The target is a flavoprotein with this sequence: MTDPRVLHLVVCAAPPALQIGELVELLKQDGWTVCVIATPTAARWLDQAALTEQTGYPVRSEWRLPGEPDVHPRADAVMVAPATFNTINKWALGISDNLALGILNETIGAGLPIVAFPYAKDALASHPAYGTHLQRLRVAGVNIAAGAPWSLQRRGDTYSWRNVADALNQQRPAWRGASQRS

The starting design is a 94-residue minibinder: MSLFEFIRELLKKLDNMEINQTAEELQEMLDDWFEQFKEAMKEDPVYKDSTDIVEDFEDVVNDAKEKLRNGEDKDEVFDDFMIDFQEFLMDNFQ

Computed backbone of the complex, before any changes:
Amino acid sequence: MTDPRVLHLVVCAAPPALQIGELVELLKQDGWTVCVIATPTAARWLDQAALTEQTGYPVRSEWRLPGEPDVHPRADAVMVAPATFNTINKWALGISDNLALGILNETIGAGLPIVAFPYAKDALASHPAYGTHLQRLRVAGVNIAAGAPWSLQRRGDTYSWRNVADALNQQRPAWRGASQRS
Amino acid sequence: MSLFEFIRELLKKLDNMEINQTAEELQEMLDDWFEQFKEAMKEDPVYKDSTDIVEDFEDVVNDAKEKLRNGEDKDEVFDDFMIDFQEFLMDNFQ
């Protein structure tokens, strides 16, 4: 029997965030305990009450006050979906000016598995700093999911949420094997 | 209904929409969505004074209405509207 698997799902403000409950449901079906962290803007986009009911944990978007307990269990892995142009750039530079970025920067330092699904319109994705920052994150160990990940959706189209959730299966951390070998 | 509640509900409606209405009824529906959007914007503490955002959404709505008036295929009009709406969100709400 393996330990419970806790995923911190960092959500940024881009159109896929408005359907993030579909991803959460798939992650739960895969056996993850999902805890949602939102950037300040994404916190406004999300139906936080619905996500709290779905996950069993509050959505976090702000730092804890001194002395407050963490309402989220410790993460075994981190996913950023969608990861905006702004978040990618700040993360690559080590900027921690909100909770989501603080968690992302700490996750790199802790060596936890991280998968990120960038979402940037083509004009922004063409900015030369963006490609450099994506590569910097890759070198730091972040799995930057490839492909045409987030085309704008026509009606009846679905995001490839199954493929997003499956990316974590490709990120089996060595620590889970080590923990089981105790 | 708050601004982002309206946005979420509109996206759900578009995604699940079976088009049985006339072009005139669809134009009225687009007008109603624009009025609801304007009201939600006026109630939003961050965006209540953002007339440029309202104008940008009006352009998205008016483009769809023009296509309907010109007799374009209704499903294609609303597929295009969904794309344009997502671009509008990215341009104005990040």

Every structure and binding outcome described here comes from computation, with no experimental measurement behind it.

## Variant 1: Arg8Trp and Asp75Glu

With Arg8Trp in helix 1 and Asp75Glu in helix 4, the binder is predicted to bind far worse than the starting design. Arg8 hydrogen-bonds to the backbone of target Trp45 and lies against target Leu18 and Asp47. Tryptophan gives up the bond and rests on target Leu18 and Gln19. Glu75 keeps the salt bridge to target Arg155, but its backbone no longer bonds to that residue. Either loss could contribute. The starting design remains the template, the best design so far and the one on which the next mutations are made.

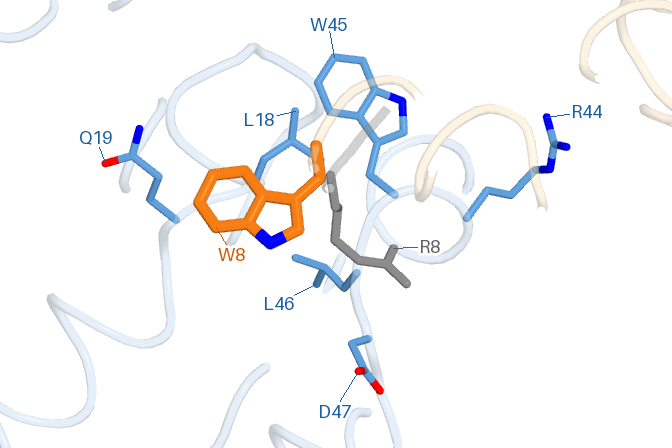
Arg8Trp beside target Leu18, Gln19, Trp45 and Asp47, with the old side chain in gray, the new one in orange and target residues in blue. Dashes in these pictures mark polar contacts in a single prediction; only those that persist from model to model count as bonds in the text.

## Variant 2: Asp75Tyr and Phe93His

Predicted affinity decreases when Asp75Tyr is paired with Phe93His in the binder's C-terminal tail. Uncharged tyrosine lies against target Arg155 without the former salt bridge or backbone hydrogen bond. Histidine still meets target Trp45, though with a smaller, more polar ring. Both changes plausibly weaken a contact, and their effects cannot be separated.

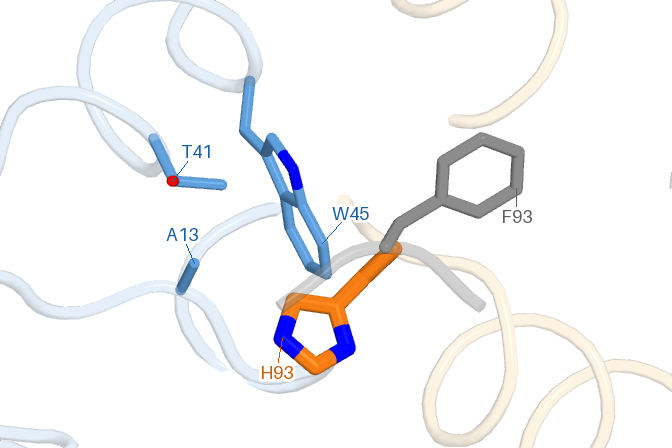
Phe93His with target Ala13, Thr41 and Trp45.

## Variant 3: Asp15Asn and Gln86Asn

Asp15Asn in helix 1 and Gln86Asn in helix 4 have a positive predicted effect. Asn15 keeps the aspartate's hydrogen bond to the backbone of target Gly156. The shorter Asn86 still reaches target Leu152 but loses target Gln153, including a hydrogen bond to its backbone. These contacts do not explain the gain. One possibility is that removing a negative charge near target Asp157 eases repulsion. Both mutations enter the template.

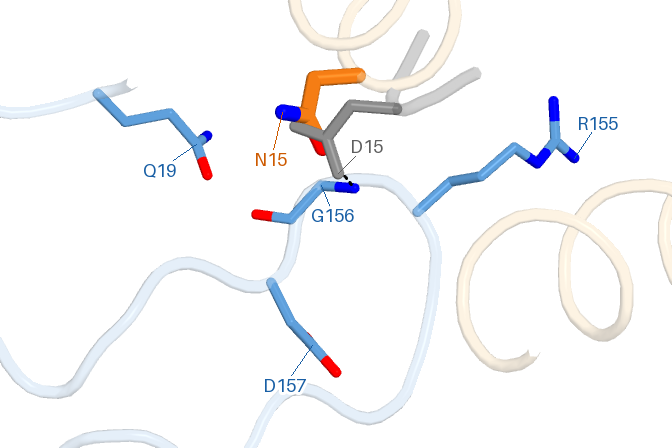
Asp15Asn with target Gln19, Arg155, Gly156 and Asp157.

## Variant 4: Leu11Phe and Asn86Gln

The variant combining Leu11Phe in helix 1 with the reversion Asn86Gln is predicted to bind better. The template's Leu11 touches target Gln19, whereas the larger phenylalanine also covers the hydrophobic target Leu18. Gln86 recovers its hydrogen bond to target Gln153 and reaches target Pro15. Elsewhere, binder Ile7 regains contact with target Leu18, and binder Arg8 adds a hydrogen bond to the backbone of target Leu46. Fuller packing and glutamine's longer reach may both help. This variant becomes the template.

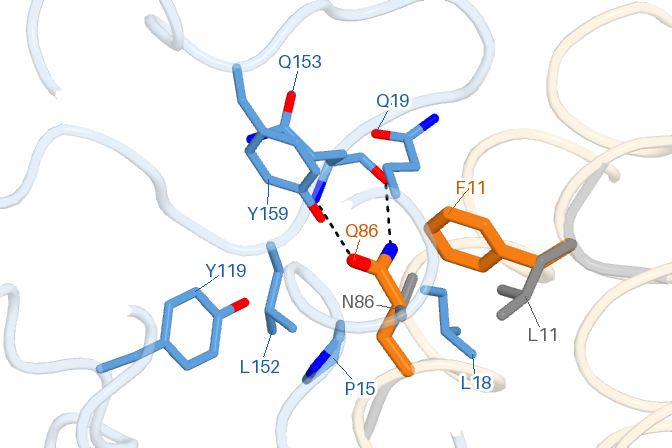
Asn86Gln and Leu11Phe with target Pro15, Leu18, Gln19, Leu152 and Gln153, the old binder overlaid on the new pose.

## Variant 5: Arg8Leu and Ile83Phe

Arg8Leu, together with Ile83Phe in helix 4, sharply decreases predicted affinity. Leucine finds target Leu18, but its side chain cannot donate arginine's hydrogen bonds to the backbone of target Trp45 and Leu46. Phe83 keeps target Leu152 and loses Gln153, while binder Glu87 and Met90 both lose contact with that target leucine. The cost may come from the missing bonds, from the bulky ring disturbing its neighbors, or from both.

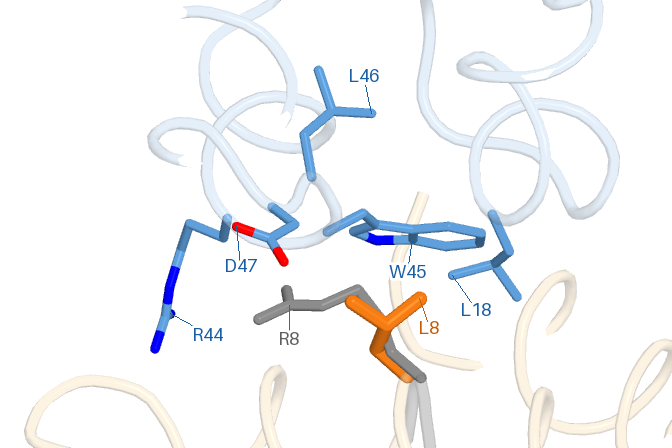
Arg8Leu with target Leu18, Trp45, Leu46 and Asp47.

## Variant 6: Asp75Leu and Ile83Val

Asp75Leu and Ile83Val leave predicted affinity about the same. Leu75 only grazes target Arg155, losing the salt bridge and backbone hydrogen bond. Binder Leu14 and Phe78 also stop packing against that arginine, but the backbone of Leu14 now bonds to it and binder Ile19 comes into contact, which may compensate. Val83, branched and aliphatic like isoleucine, keeps target Leu152 and trades Gln153 for Arg154. The salt bridge from Asp75 thus appears dispensable in this setting. The template is unchanged.

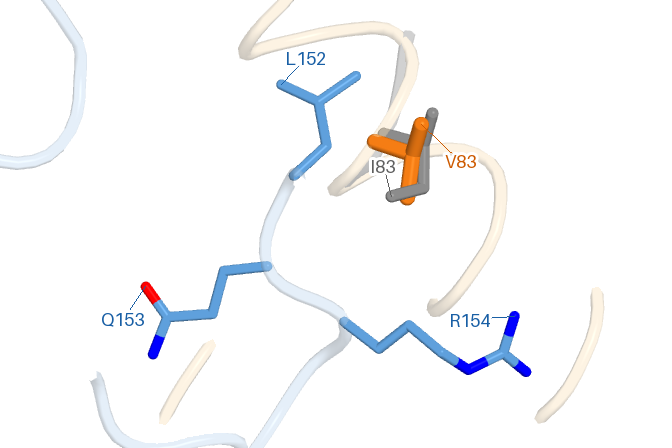
Ile83Val with target Leu152, Gln153 and Arg154.

## Variant 7: Asp91Trp and Phe93Leu

The predicted effect of Asp91Trp, late in helix 4, and Phe93Leu is roughly neutral. The salt bridge to target Lys121 disappears, and Trp91 finds no lasting partner. Leu93 preserves the hydrogen bond from its backbone to target Trp45 but loses the ring's packing. New contacts, from binder Val46 to target Arg44 and binder Gln94 to target Ala13, may offset these losses, or the lost interactions may contribute little. Neither mutation is kept.

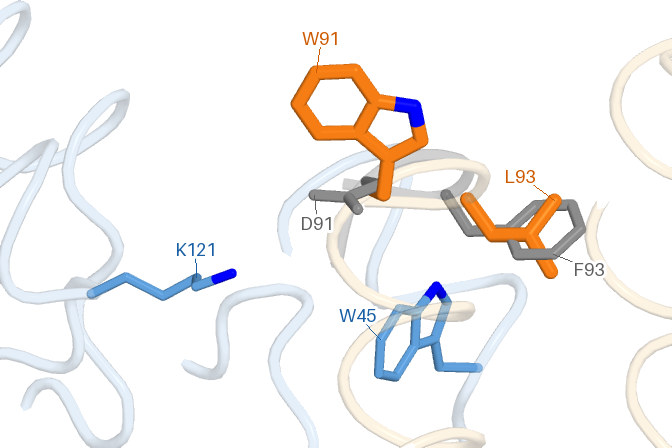
Phe93Leu and Asp91Trp with target Trp45 and Lys121.

## Variant 8: Arg8Tyr and Gln86Leu

A binder carrying Arg8Tyr and Gln86Leu is predicted to bind much worse. Tyr8 merely brushes target Leu18 and replaces none of arginine's contacts with target Trp45, Leu46 and Asp47. Leu86 retains only target Pro15, having no amide with which to bond to target Gln153. Both helices therefore lose hydrogen bonds to the target backbone, a likely reason for so large a decline.

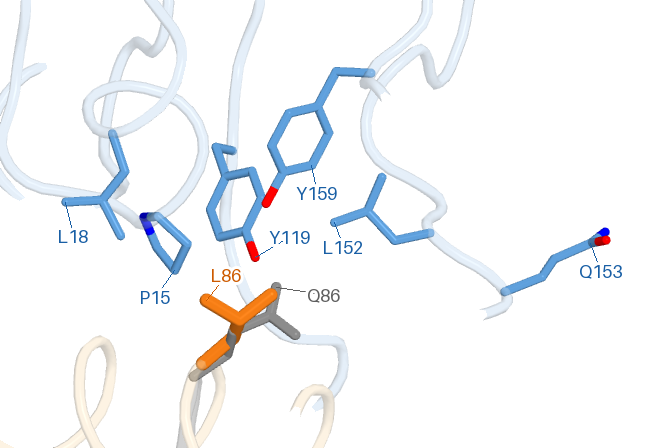
Gln86Leu with target Pro15, Tyr119, Leu152 and Gln153.

## Variant 9: Phe11Leu and Glu87Ala

For Phe11Leu with Glu87Ala in helix 4, the predicted effect is negative. Leu11 keeps target Gln19 but loses Leu18, and alanine is too short to do more than skim target Leu152. Binder Ile7 also leaves target Leu18, and binder Arg8 loses its bond to target Leu46. This undoes the helix 1 gains of variant 4, suggesting that phenylalanine helps seat the helix, although Glu87Ala may share the cost.

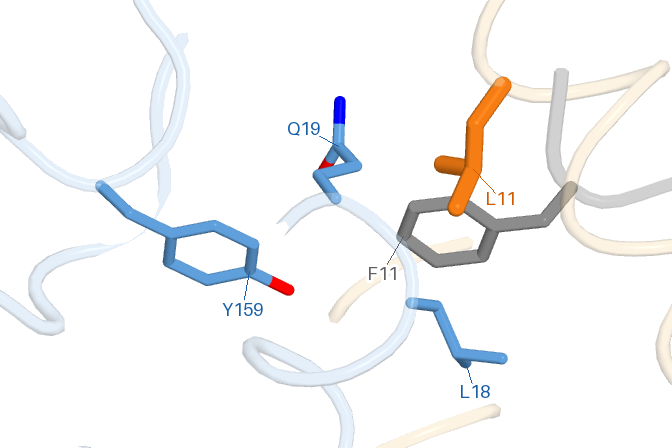
Phe11Leu with target Leu18, Gln19 and Tyr159.

## Variant 10: Phe78Glu and Gln86Leu

Phe78Glu and Gln86Leu, both in helix 4, decrease predicted affinity. Glu78 stays against target Arg155 and adds a salt bridge to it. However, binder Asp79 loses its bridge to target Arg154, and binder Leu14 comes away from target Arg155. Leu86 again gives up target Leu152 and Gln153. The new charge pair apparently cannot make up for the accompanying losses.

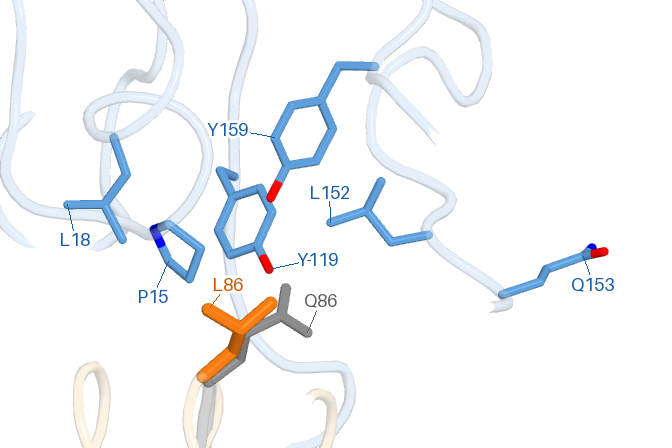
Gln86Leu among target Pro15, Leu18, Leu152, Gln153 and Tyr159.

## Variant 11: Leu14Pro and Ile19Val

With Leu14Pro near the end of helix 1 and Ile19Val in the following loop, the design is predicted to bind worse. Direct contacts change little: proline still touches target Arg155, and valine, like isoleucine, hardly does. Around them, binder Asn15 loses its hydrogen bond to target Gly156, and the backbones of binder Met17 and Asp75 lose theirs to target Arg155. Proline restricts the backbone and lacks an amide hydrogen, so it may distort the helix end that positions these bonds.

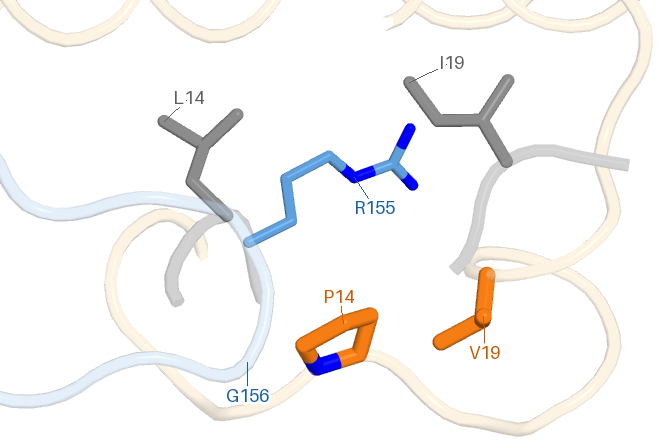
Leu14Pro and Ile19Val with target Arg155 and Gly156, the old binder overlaid on the new pose.

## Variant 12: Phe11Leu and Gln94Asp

Predicted affinity decreases steeply with Phe11Leu and, at the binder's last residue, Gln94Asp. This time Leu11 holds target Leu18 and loses Gln19, while binder Arg8 again loses its bond to target Leu46. Asp94 lacks glutamine's hydrogen bond to the backbone of target Ala13 and sits only loosely near target Ala13, Thr41 and Thr84. The decline exceeds that of variant 9, hinting that a short, charged side chain suits the terminus poorly, though no variant isolates it.

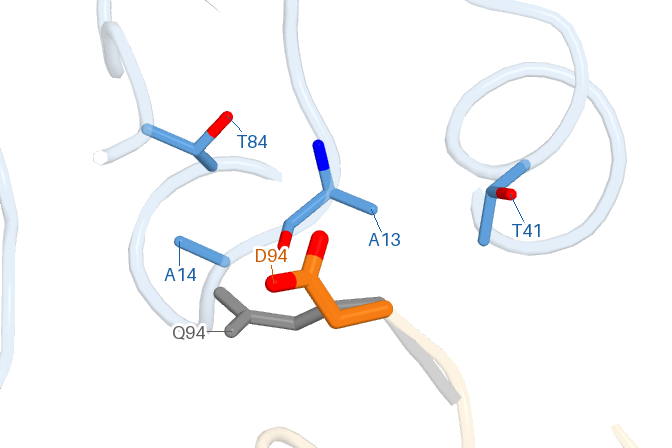
Gln94Asp with target Ala13, Ala14, Thr41 and Thr84.

## Variant 13: Leu14Asp and Ile19Gln

Leu14Asp plus Ile19Gln has a negative predicted effect. Aspartate might seem a natural partner for target Arg155, yet it forms no salt bridge and keeps little of leucine's contact. Gln19 loses even the marginal touch that isoleucine had there. The hydrogen bonds from binder Asn15 and Met17 to the target disappear, and binder Met82 parts from target Arg155. That arginine seems to prefer a nonpolar neighbor on this side.

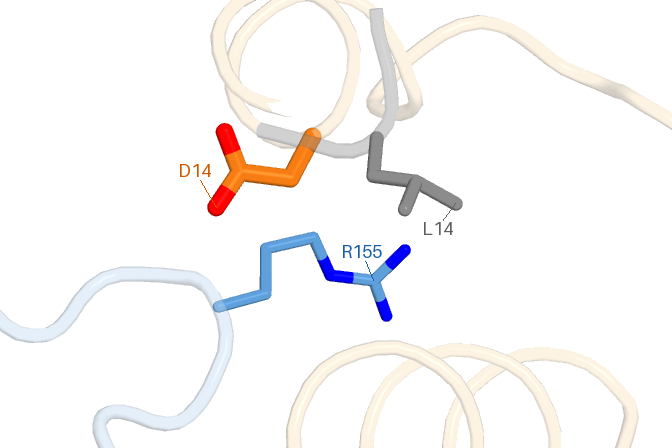
Leu14Asp with target Arg155.

## Variant 14: Phe78Ala and Gln94Phe

The Phe78Ala and Gln94Phe variant is predicted to bind far worse. Ala78 still contacts target Arg155 but offers much less surface than a ring. Phe94 exchanges the hydrogen bond to target Ala13 for packing across target Ala13, Ala14, Pro15 and Trp45. Meanwhile, binder Arg8 loses its bond to target Leu46, and binder Leu14 and Ile83 lose target Arg155 and Leu152, respectively. A looser pocket around the target arginine, or a tail that shifts the pose, could outweigh the added packing.

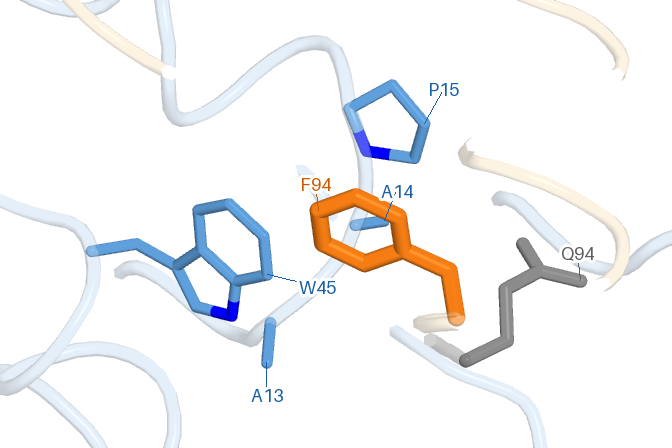
Gln94Phe with target Ala13, Ala14, Pro15 and Trp45, the old binder overlaid on the new pose.

## Variant 15: Arg8Lys and Asp75Lys

Introducing Arg8Lys and Asp75Lys decreases predicted affinity. Lys8 keeps the positive charge and the hydrogen bond to target Leu46, but it leans on target Trp45 without bonding and loses target Asp47. Arginine's broad guanidinium group probably spans this stretch of backbone better. Lys75 replaces a salt bridge with a like charge near target Arg155 and scarcely contacts it. Either mutation could be costly, despite a new bridge between binder Glu76 and target Arg154.

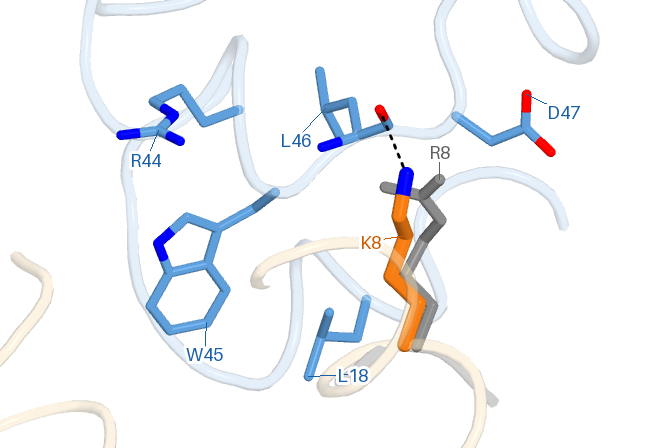
Arg8Lys with target Arg44, Trp45, Leu46 and Asp47.

## Variant 16: Leu14Tyr and Gln86Asp

Leu14Tyr and Gln86Asp give a binder that is predicted to bind worse. Tyrosine maintains contact with target Arg155, but the backbone of binder Asp75 loses its bond to that residue, and binder Asn15 switches its hydrogen bond from target Gly156 to Gln19. Asp86 keeps target Pro15 and bonds to target Tyr119 while releasing Leu152 and Gln153. Together these shifts suggest a weaker hold on the target loop from Leu152 to Gly156.

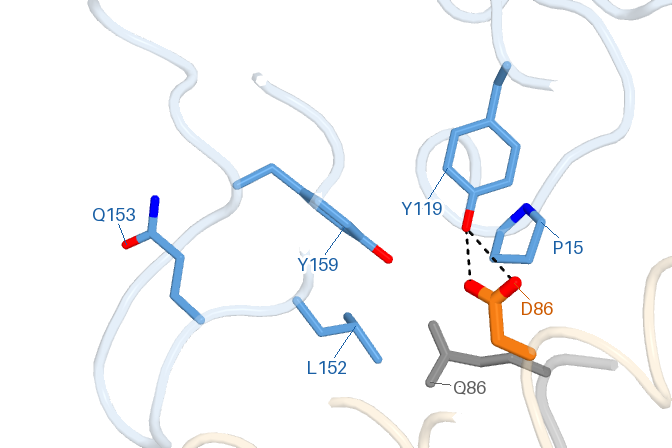
Gln86Asp with target Pro15, Tyr119, Leu152 and Gln153.

## Variant 17: Leu14Met and Leu89Glu

When Leu14Met accompanies Leu89Glu in helix 4, the predicted effect is strongly negative. Methionine, although nonpolar, makes only glancing contact with target Arg155. Leu89 rests against target Trp45, whereas glutamate leaves it and lies at the fringe of target Pro15 and Leu18. Binder Arg8 also loses target Leu46, and binder Gln86 loses target Pro15. An unpaired charge in these hydrophobic surroundings is a likely penalty, though methionine may contribute.

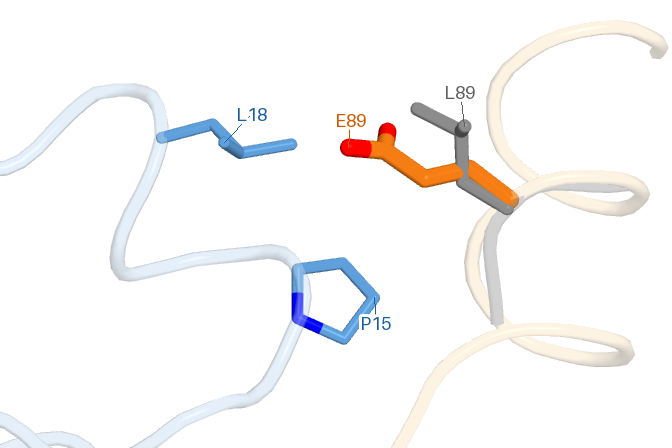
Leu89Glu with target Pro15 and Leu18, the old binder overlaid on the new pose.

## Variant 18: Leu14Asp and Asp44Gln

Leu14Asp, paired with Asp44Gln in a binder loop, greatly decreases predicted affinity. As in variant 13, Asp14 hardly engages target Arg155, and binder Asn15 and Met17 lose their hydrogen bonds to the target. Neutral Gln44 gives up the salt bridge to target Arg44 and finds no stable replacement, while binder Asp79 loses its bridge to target Arg154. These missing charge pairs may explain why this variant fares worse than variant 13.

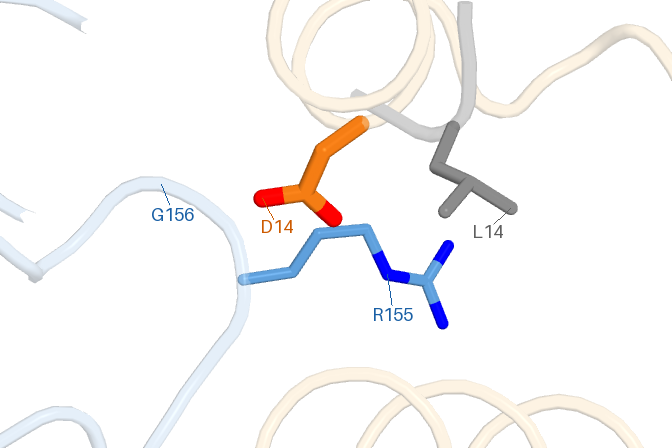
Leu14Asp with target Arg155 and Gly156.

## What the target wants from a binder

The best design overall is variant 4, which is predicted to bind far better than the start and has a confidently modelled interface. With Gln86 restored, it differs from the start only by Leu11Phe and Asp15Asn.

Its sequence is: MSLFEFIRELFKKLNNMEINQTAEELQEMLDDWFEQFKEAMKEDPVYKDSTDIVEDFEDVVNDAKEKLRNGEDKDEVFDDFMIDFQEFLMDNFQ

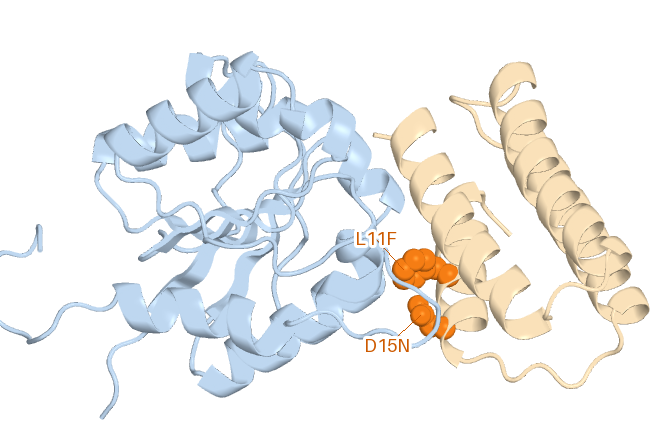
The whole final complex, with the target in pale blue, the binder in pale orange and the side chains that differ from the start as orange spheres.

Because mutations come in pairs, preferences at single positions are inferences. On helix 1, the predictions favor arginine at position 8 to bond with the backbone of target Trp45 and Leu46, and phenylalanine at 11 to span target Leu18 and Gln19. They also favor leucine at 14 beside target Arg155 and a neutral asparagine at 15 facing target Gly156. Every variant replacing binder Arg8 or Leu14 is predicted to bind worse, even with the similar lysine or methionine.

On helix 4, the favored design surrounds target Arg155 with nonpolar Phe78 and Met82 and acidic Asp75 and Asp79, the last also pairing with target Arg154. A branched aliphatic residue at binder position 83 meets target Leu152, and an amide at 86 fares better than leucine or aspartate. Hydrophobic binder Leu89 and Phe4 cover target Trp45, and binder Met90 lies among target Pro15, Tyr119, Lys121 and Leu152. Outside the helices, the predictions favor binder Asp44 opposite target Arg44 and binder Gln94 bonded to target Ala13. Binder Phe4, Asp79, Met82 and Met90 are never varied, so their roles rest on modelled contacts alone.

Binder positions 75, 83, 91 and 93 accept some substitutions with little predicted change. The predictions argue against proline at 14, acids at the nonpolar positions 14, 78 and 89, shrinking the rings at 11 and 78, and trading the hydrogen-bonding side chains at 8, 86 and 94 for hydrophobic ones.